Q: A lone histidine sits in a loop between a helix and a strand of the target, small ribosomal subunit protein uS8c. What can a nanobody make of the surface around it?

Target: MVTDNIADMLTRIRNANMVKHEIVEIPGTKMSKAIAEILKEEGFIENFETYTENSNQYLLLSLKYEGQSRERIINKIERVSKPGLRVYANSKTLPLVLNGLGIAIISTSKGVMTNRKAKSLGIGGEVLCYIW

Starting nanobody: QVQLVESGGGSAQPGGSLRLSCAVSGSILILDRMGWFRQAPGKQRELVARIYASDGSTNYADSVKGRFTISRDNGWNTVYLQSNSLKPEDSAVYYCNVVEYYPEYGFNAFYWGQGTQVTVSS

Predicted starting complex, target first:
Amino acid sequence: MVTDNIADMLTRIRNANMVKHEIVEIPGTKMSKAIAEILKEEGFIENFETYTENSNQYLLLSLKYEGQSRERIINKIERVSKPGLRVYANSKTLPLVLNGLGIAIISTSKGVMTNRKAKSLGIGGEVLCYIW
Amino acid sequence: QVQLVESGGGSAQPGGSLRLSCAVSGSILILDRMGWFRQAPGKQRELVARIYASDGSTNYADSVKGRFTISRDNGWNTVYLQSNSLKPEDSAVYYCNVVEYYPEYGFNAFYWGQGTQVTVSS
């Protein structure tokens, strides 16, 4: 049984990205959909779509590669906050990832968003992951 | 690389039948399952039918239960969709799907065909 659904999602993406697969399946949850939406908006994935089978929802993420060498758009994904070791930041301590070239995904009282958006709203939250 | 080629699409009248075929070629490490999806204009792609390699079990969307049957040849080189009692709402592009499991990395890789159009006249 998976006890950290976010870590499972990120691991599936990381491993599929490492071998340059086109489409990876992720169990669908409100959280995994929110993360996928941010990845799409920030240009880290091409798109995602959902489907249902036996009352379970799944995401299909279309991973993004560029150029003739099919260079990875996602260079690294790092799980930050974990069930056994939660990590929080307020609006003033929000992390800057790779000097602004990457993002942090933050779970806030107003929803899941990037560190940039959380800072612009003056709110903090749980730091879920870094992507660059 | 894994290649999927659909055939058998076309036009049908309401109540008619079509048999879709998907030829699967290339090297598959571990075949997890095969299936058919469809996408009508302006709608999300939806699962129509699934068949699992481990035990041959099947799963169908509620909208097609009792009308559609998924099957395969003995070698898992071809997957079929027998589509009976067709309705106008079955009109869509039908996509063959193969899922490969990578146990070392713990993820499923999805493969799509080009799609084949099914049109049921109103």
């Amino acid at each position: 049984m998976v006890t950290d659904n976010i870590a499972d999602m990120l691991t599936r993406i990381r491993n599929a990205n490492m071998v340059k697969h086109e489409i990876v399946e992720i169990p669908g949850t409100k959280m995994s959909k929110a993360i996928a939406e941010i990845l799409k908006e920030e240009g880290f994935i091409e798109n995602f779509e959902t489907y249902t089978e036996n009352s379970n929802q799944y995401l299909l993420l279309s991973l993004k590669y560029e150029g003739q060498s099919r260079e990875r758009i996602i260079n690294k994904i790092e799980r930050v906050s974990k069930p056994g070791l939660r990590v929080y930041a307020n609006s003033k301590t929000l992390p800057l990832v790779l000097n602004g070239l990457g993002i942090a995904i933050i779970s806030t009282s107003k929803g899941v968003m990037t560190n940039r958006k959380a800072k612009s709203l003056g709110i903090g939250g749980e730091v879920l992951c870094y992507i660059w | 690389q894994v290649q999927l080629v659909e055939s058998g699409g076309g036009s049908a009248q309401p109540g008619g039948s079509l048999r879709l075929s998907c030829a699967v070629s290339g090297s598959i490490l571990i075949l997890d399952r095969m299936g058919w999806f469809r996408q009508a204009p302006g709608k999300q792609r939806e699962l129509v039918a699934r068949i699992y390699a481990s035990d041959g079990s099947t799963n169908y969307a509620d909208s097609v239960k009792g009308r559609f049957t998924i099957s395969r040849d003995n070698g898992w080189n071809t997957v079929y969709l027998q589509s009976n009692s067709l309705k106008p709402e079955d009109s869509a592009v039908y996509y063959c799907n193969v899922v490969e499991y990578y146990p070392e990395y713990g993820f499923n890789a999805f493969y799509w065909g080009q799609g084949t159009q099914v049109t049921v006249s109103s």

A: Its CDR3 loop covers that histidine, His21, and the neighboring helix, while CDR1, CDR2 and the framework meet strands bearing the target's Glu25, Glu49 and Glu53. Nanobody numbering is sequential along the chain. None of these binders has been made or assayed, so all structures and outcomes are computed.

Q: The first step is p.Tyr105Arg in CDR3. The tyrosine rests against the target's Asn15 and Val19, and its backbone hydrogen-bonds to Asn15. What happens?

A: Predicted affinity decreases sharply, and no reliable binding pose emerges. A charge probably suits this partly nonpolar patch poorly.

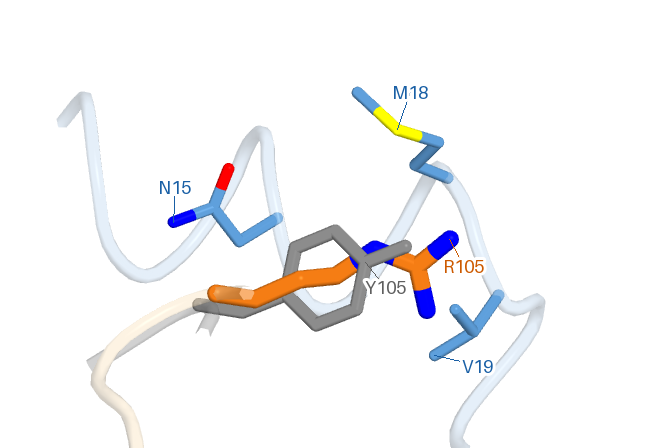
The p.Tyr105Arg change near Asn15, Met18 and Val19, with the old side chain gray, the new one orange and target residues blue. Only one of the repeated predictions is pictured each time, with dashes for its possible hydrogen bonds; the discussion ignores those that don't recur across predictions.

Q: What about p.Arg50Asn in CDR2, where arginine forms a salt bridge with the target's Glu53?

A: It is predicted to strengthen binding and is carried forward. Asparagine hydrogen-bonds to Glu53, and the binder's Asn108 gains a backbone hydrogen bond with the target's Glu25. A shorter side chain may let the surfaces settle together.

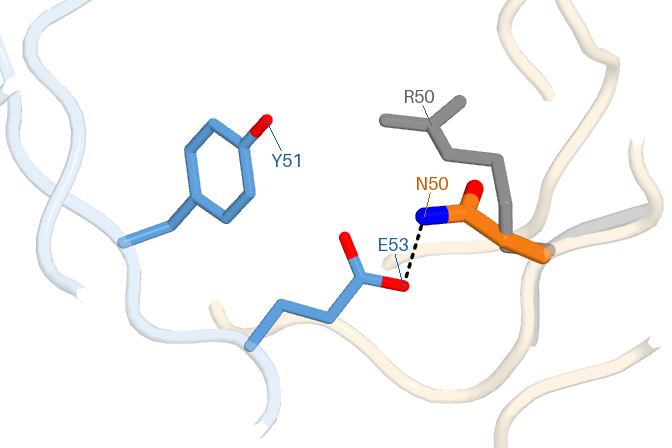
The p.Arg50Asn change beside the target's Tyr51 and Glu53.

Q: Also in CDR2, Asn59 hydrogen-bonds to the target's Glu53 and Asn54. What does p.Asn59Thr do?

A: Predicted affinity is essentially unchanged, so asparagine stays. Threonine keeps only the bond to Glu53, suggesting that the one to Asn54 adds little.

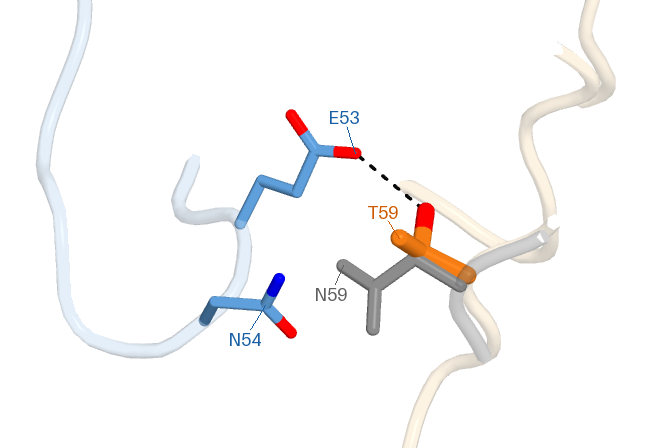
The p.Asn59Thr change beside the target's Glu53 and Asn54.

Q: And p.Asn50Lys, replacing the asparagine bonded to the target's Glu53?

A: The model makes this variant much less likely to bind and cannot place it confidently. Both long, positive residues trail asparagine here, so fit may matter more than opposite charge.

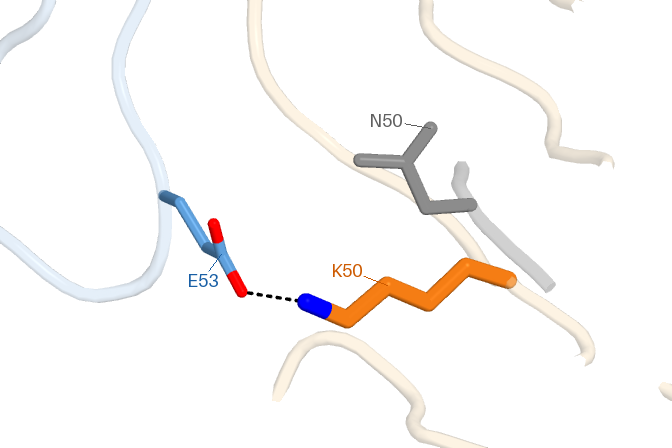
The p.Asn50Lys change beside the target's Glu53.

Q: In CDR3, Gly106 only grazes the target's Arg12. How does p.Gly106Pro fare?

A: Predicted affinity increases greatly, making this the best design so far. The backbone hydrogen bond to the target's Asn15 passes from Tyr105 to Pro106. The binder's Tyr102 shifts from His21 to Val19, its Phe110 gains a backbone bond to His21, and its Tyr52 settles against Glu53. Proline restricts backbone rotation and may hold the loop in a suitable shape.

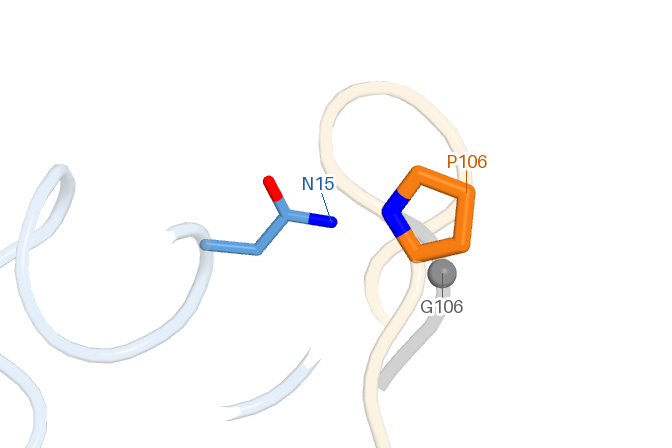
The p.Gly106Pro change beside the target's Asn15.

Q: Tyr52 in CDR2 both touches and hydrogen-bonds to the target's Glu53. What follows from p.Tyr52Phe?

A: It is predicted to weaken binding greatly. Phenylalanine hardly reaches Glu53. Since only a hydroxyl is removed, that group's hydrogen bond is probably important.

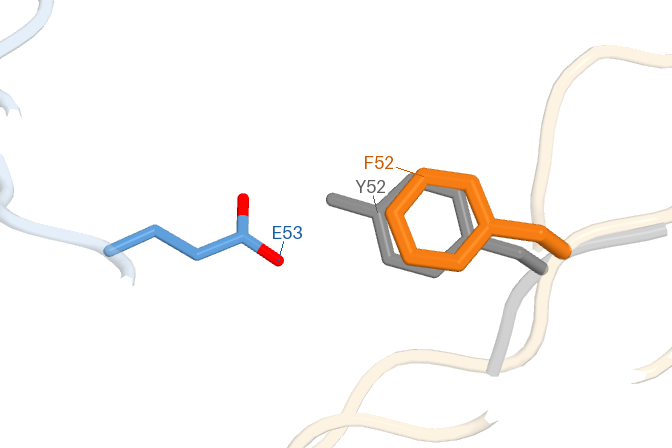
The p.Tyr52Phe change beside the target's Glu53.

Q: The next step combines p.Tyr52Met, p.Tyr105Arg and p.Phe110Met. On the target, Tyr52 bonds to Glu53, and Tyr105 covers Asn15, Met18 and Val19. CDR3's Phe110 lies against Ile23, Glu25 and Leu60, with backbone bonds to His21 and Ile23. The result?

A: Together they are predicted to destabilize the complex severely, leaving no dependable pose. Losing the hydroxyl at 52 and adding arginine at 105 each fared badly before, so Met110 cannot be judged.

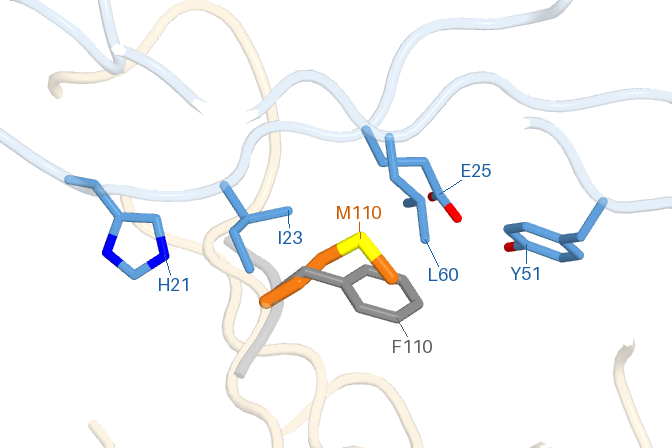
The p.Phe110Met change, overlaid on the earlier pose, near the target's His21, Ile23, Glu25, Tyr51 and Leu60.

Q: What of p.Tyr102Lys, p.Tyr105Trp and p.Asn108Leu, all in CDR3? Tyr102 touches the target's Val19, Tyr105 covers the same helix, and Asn108 hydrogen-bonds to the target's Glu25.

A: Predicted affinity decreases steeply, and the pose is uncertain. Added charge, extra bulk or the loss of a polar side chain could each contribute.

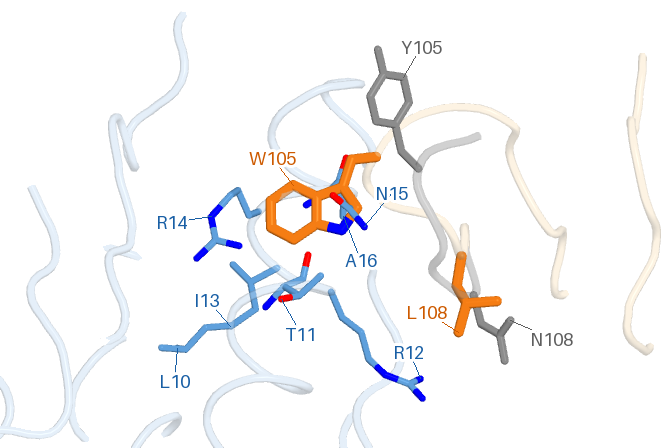
The p.Tyr105Trp and p.Asn108Leu changes, overlaid on the earlier pose, with target residues Leu10 through Ala16.

Q: With Pro106 in place, Asn59 still bonds to the target's Glu53 and Asn54. What does p.Asn59Thr do now?

A: Again predicted binding holds about level, and asparagine stays. Threonine retains the Glu53 contact, so either small polar residue seems adequate.

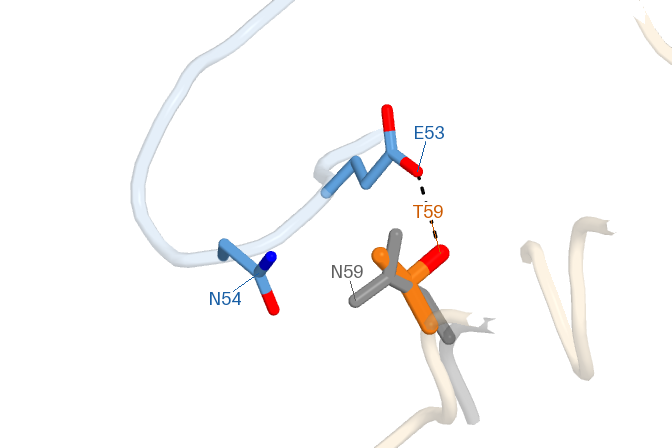
The p.Asn59Thr change with target residues Glu53 and Asn54.

Q: How about p.Tyr105Gly, removing the ring that lies on the target's Asn15, Met18 and Val19?

A: This variant is far less likely to bind, by the model, and has no trustworthy pose. Glycine presumably leaves the patch uncovered and loosens the loop.

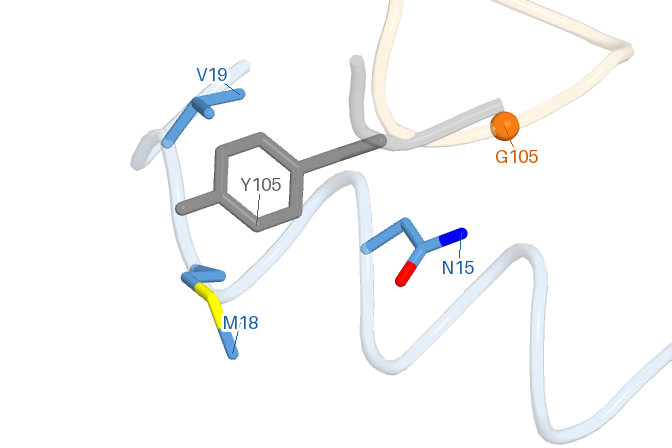
The p.Tyr105Gly change, overlaid on the earlier pose, near the target's Asn15, Met18 and Val19.

Q: Pro106 bonds through its backbone to the target's Asn15. What comes of p.Pro106Arg?

A: A large decrease in predicted affinity. Arginine just brushes the target's Arg12, the Asn15 bond returns to the binder's Tyr105, and packing against the target's Val19, Ile23 and Glu53 thins. The loop has probably lost proline's constraint.

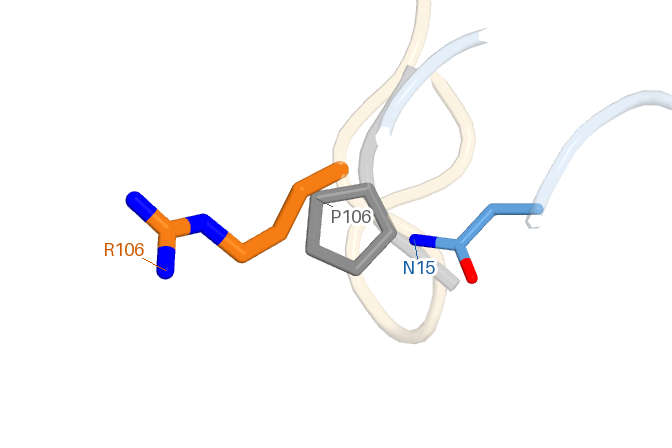
The p.Pro106Arg change beside the target's Asn15.

Q: Consider p.Tyr52Glu, p.Asn59Leu and p.Phe110Leu together. Tyr52 and Asn59 bond to the target's Glu53, and Phe110 sits on its Ile23, Glu25 and Leu60.

A: The set is predicted to weaken binding drastically, with no clear pose. Glutamate could repel Glu53, and leucine's side chain cannot hydrogen-bond to it, but no single change is isolated.

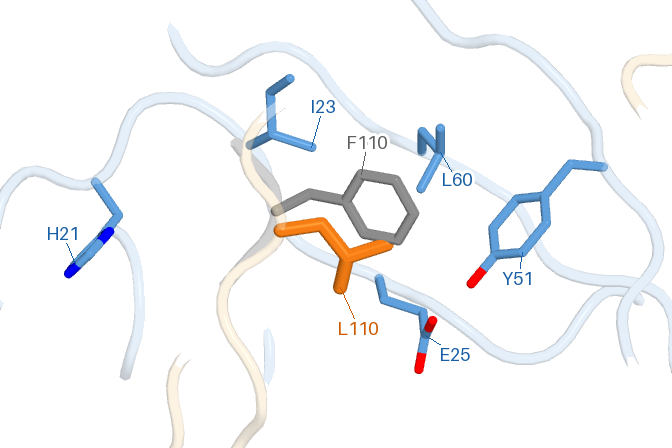
The p.Phe110Leu change near the target's His21, Ile23, Glu25, Tyr51 and Leu60.

Q: And p.Leu29Ser, p.Tyr105Met and p.Phe107His? Leu29 in CDR1 has no lasting target contact. Tyr105 covers the target's Asn15, Met18 and Val19, and CDR3's Phe107 touches its Arg12, Asn15, Ala16, Val19, His21 and Val24.

A: They are predicted to stabilize the complex, and all three are carried forward. Ser29 makes no steady contact either, while Met105 covers the same patch as tyrosine. His107 keeps most of the old ring's contacts and hydrogen-bonds to the target's His21. The binder's Tyr102 regains His21, though its Phe110 and Tyr111 lose contact with it and its Trp112 leaves Ile23. The new hydrogen bond may help, but the credit cannot be divided.

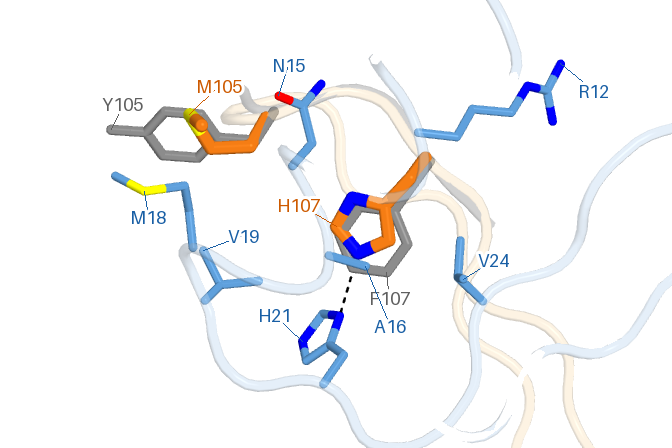
The p.Phe107His and p.Tyr105Met changes among the target's Arg12, Asn15, Ala16, Met18, Val19, His21 and Val24.

Q: In this design, what does p.Pro106Gln do, given proline's backbone bond to the target's Asn15?

A: Predicted affinity decreases markedly. Glutamine only skims the target's Arg12 and Asn15, the bond moves to the binder's Met105, and its Tyr102 leaves Val19. A neutral polar side chain apparently cannot replace the ring.

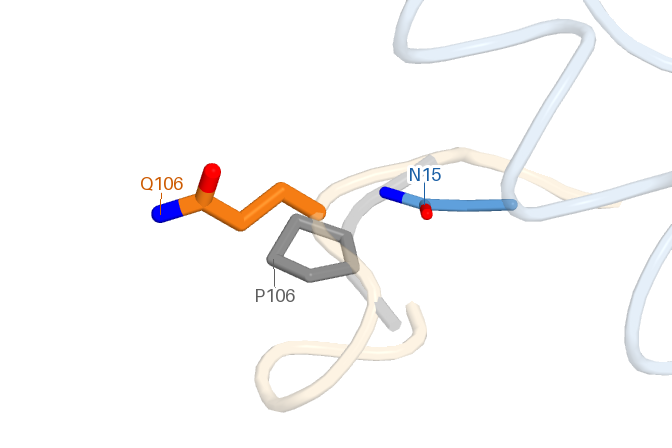
The p.Pro106Gln change beside the target's Asn15.

Q: And p.Pro106Gly, restoring the original residue at that Asn15 contact?

A: It is predicted to destabilize the complex substantially. Glycine scarcely meets the target's Arg12, and Met105 again takes over the bond. With no side chain to clash, flexibility is the likely problem.

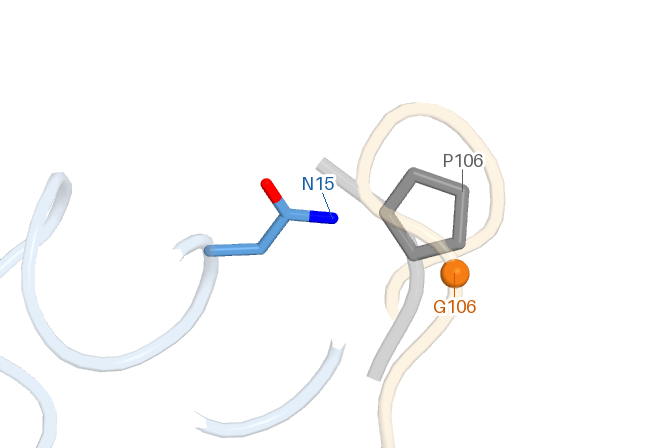
The p.Pro106Gly change beside the target's Asn15.

Q: What if p.Pro106Leu puts a different nonpolar residue at the Asn15 contact?

A: The model finds binding much less likely. Leucine hardly touches the target's Arg12, and the Asn15 bond shifts to Met105. The binder's Tyr102 leaves Val19 and hydrogen-bonds to His21, while its Asn108 loses the backbone bond to Glu25. Proline's advantage seems to be geometric.

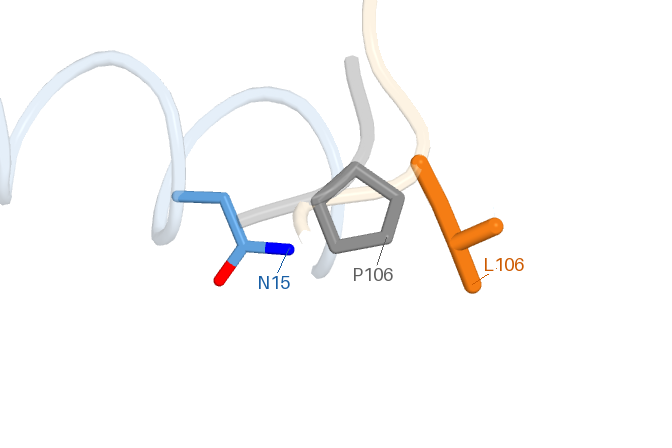
The p.Pro106Leu change beside the target's Asn15.

Q: Arg33 in CDR1 forms a salt bridge with the target's Glu25 and a hydrogen bond with its Tyr51. What about p.Arg33Tyr?

A: Predicted binding weakens greatly, and no convincing pose remains. Tyrosine cannot supply the charge that Glu25 probably favors.

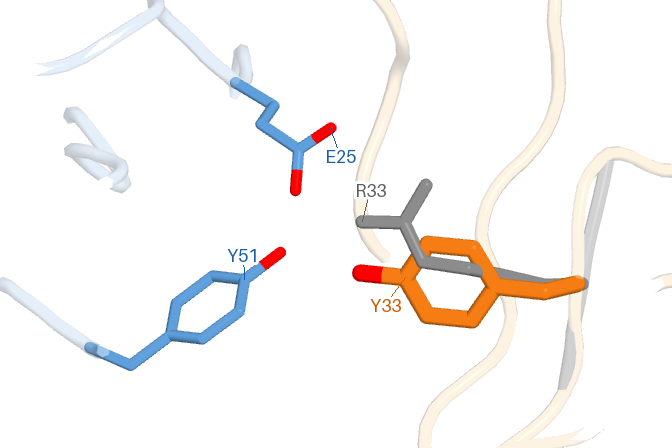
The p.Arg33Tyr change, overlaid on the earlier pose, near the target's Glu25 and Tyr51.

Q: Tyr102 lies against the target's Val19 and His21. How does p.Tyr102Arg fare?

A: Predicted affinity decreases heavily, with the pose unresolved. An aromatic ring likely suits these neighbors better than a charge, which also fits the earlier combination containing lysine.

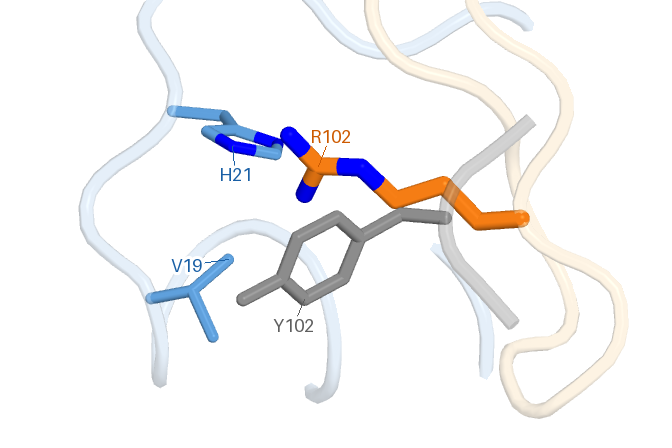
The p.Tyr102Arg change, overlaid on the earlier pose, near the target's Val19 and His21.

Q: Which design is best overall?

A: The one carrying p.Leu29Ser, p.Arg50Asn, p.Tyr105Met, p.Gly106Pro and p.Phe107His. It has a confidently modelled interface and is predicted to bind far more strongly than the start.

Final nanobody: QVQLVESGGGSAQPGGSLRLSCAVSGSISILDRMGWFRQAPGKQRELVANIYASDGSTNYADSVKGRFTISRDNGWNTVYLQSNSLKPEDSAVYYCNVVEYYPEMPHNAFYWGQGTQVTVSS

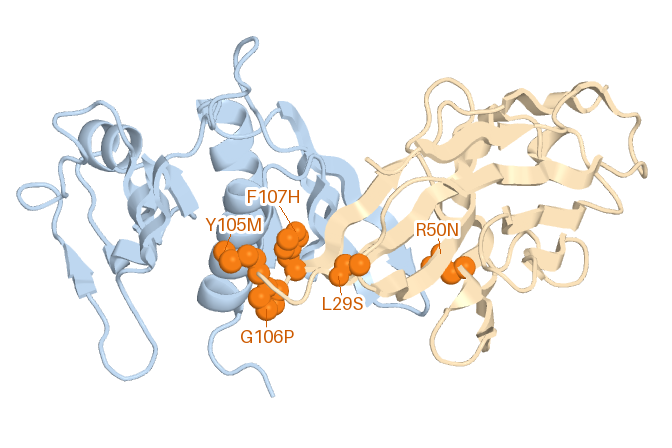
The final complex, with the target pale blue, the binder pale orange and side chains that differ from the start as orange spheres.

Q: What does this target want from a binder?

A: Along the target's helix and His21, the predictions favor proline at binder position 106, tyrosine at 102 and an uncharged packing residue, methionine or tyrosine, at 105. His107 suits His21, though it appears only in combination.

On the strands, they favor Arg33 opposite the target's Glu25 and neutral hydrogen-bond donors around its Glu53: Asn50, Tyr52, and asparagine or threonine at 59. The best design also keeps Asn108 on Glu25, Phe110 on Ile23 and Leu60, and framework Arg45 on Glu49, though none is varied alone.

They disfavor replacing Pro106 or Arg33, removing Tyr52's hydroxyl, glycine at 105, and long, positive side chains at 50, 102 or 105.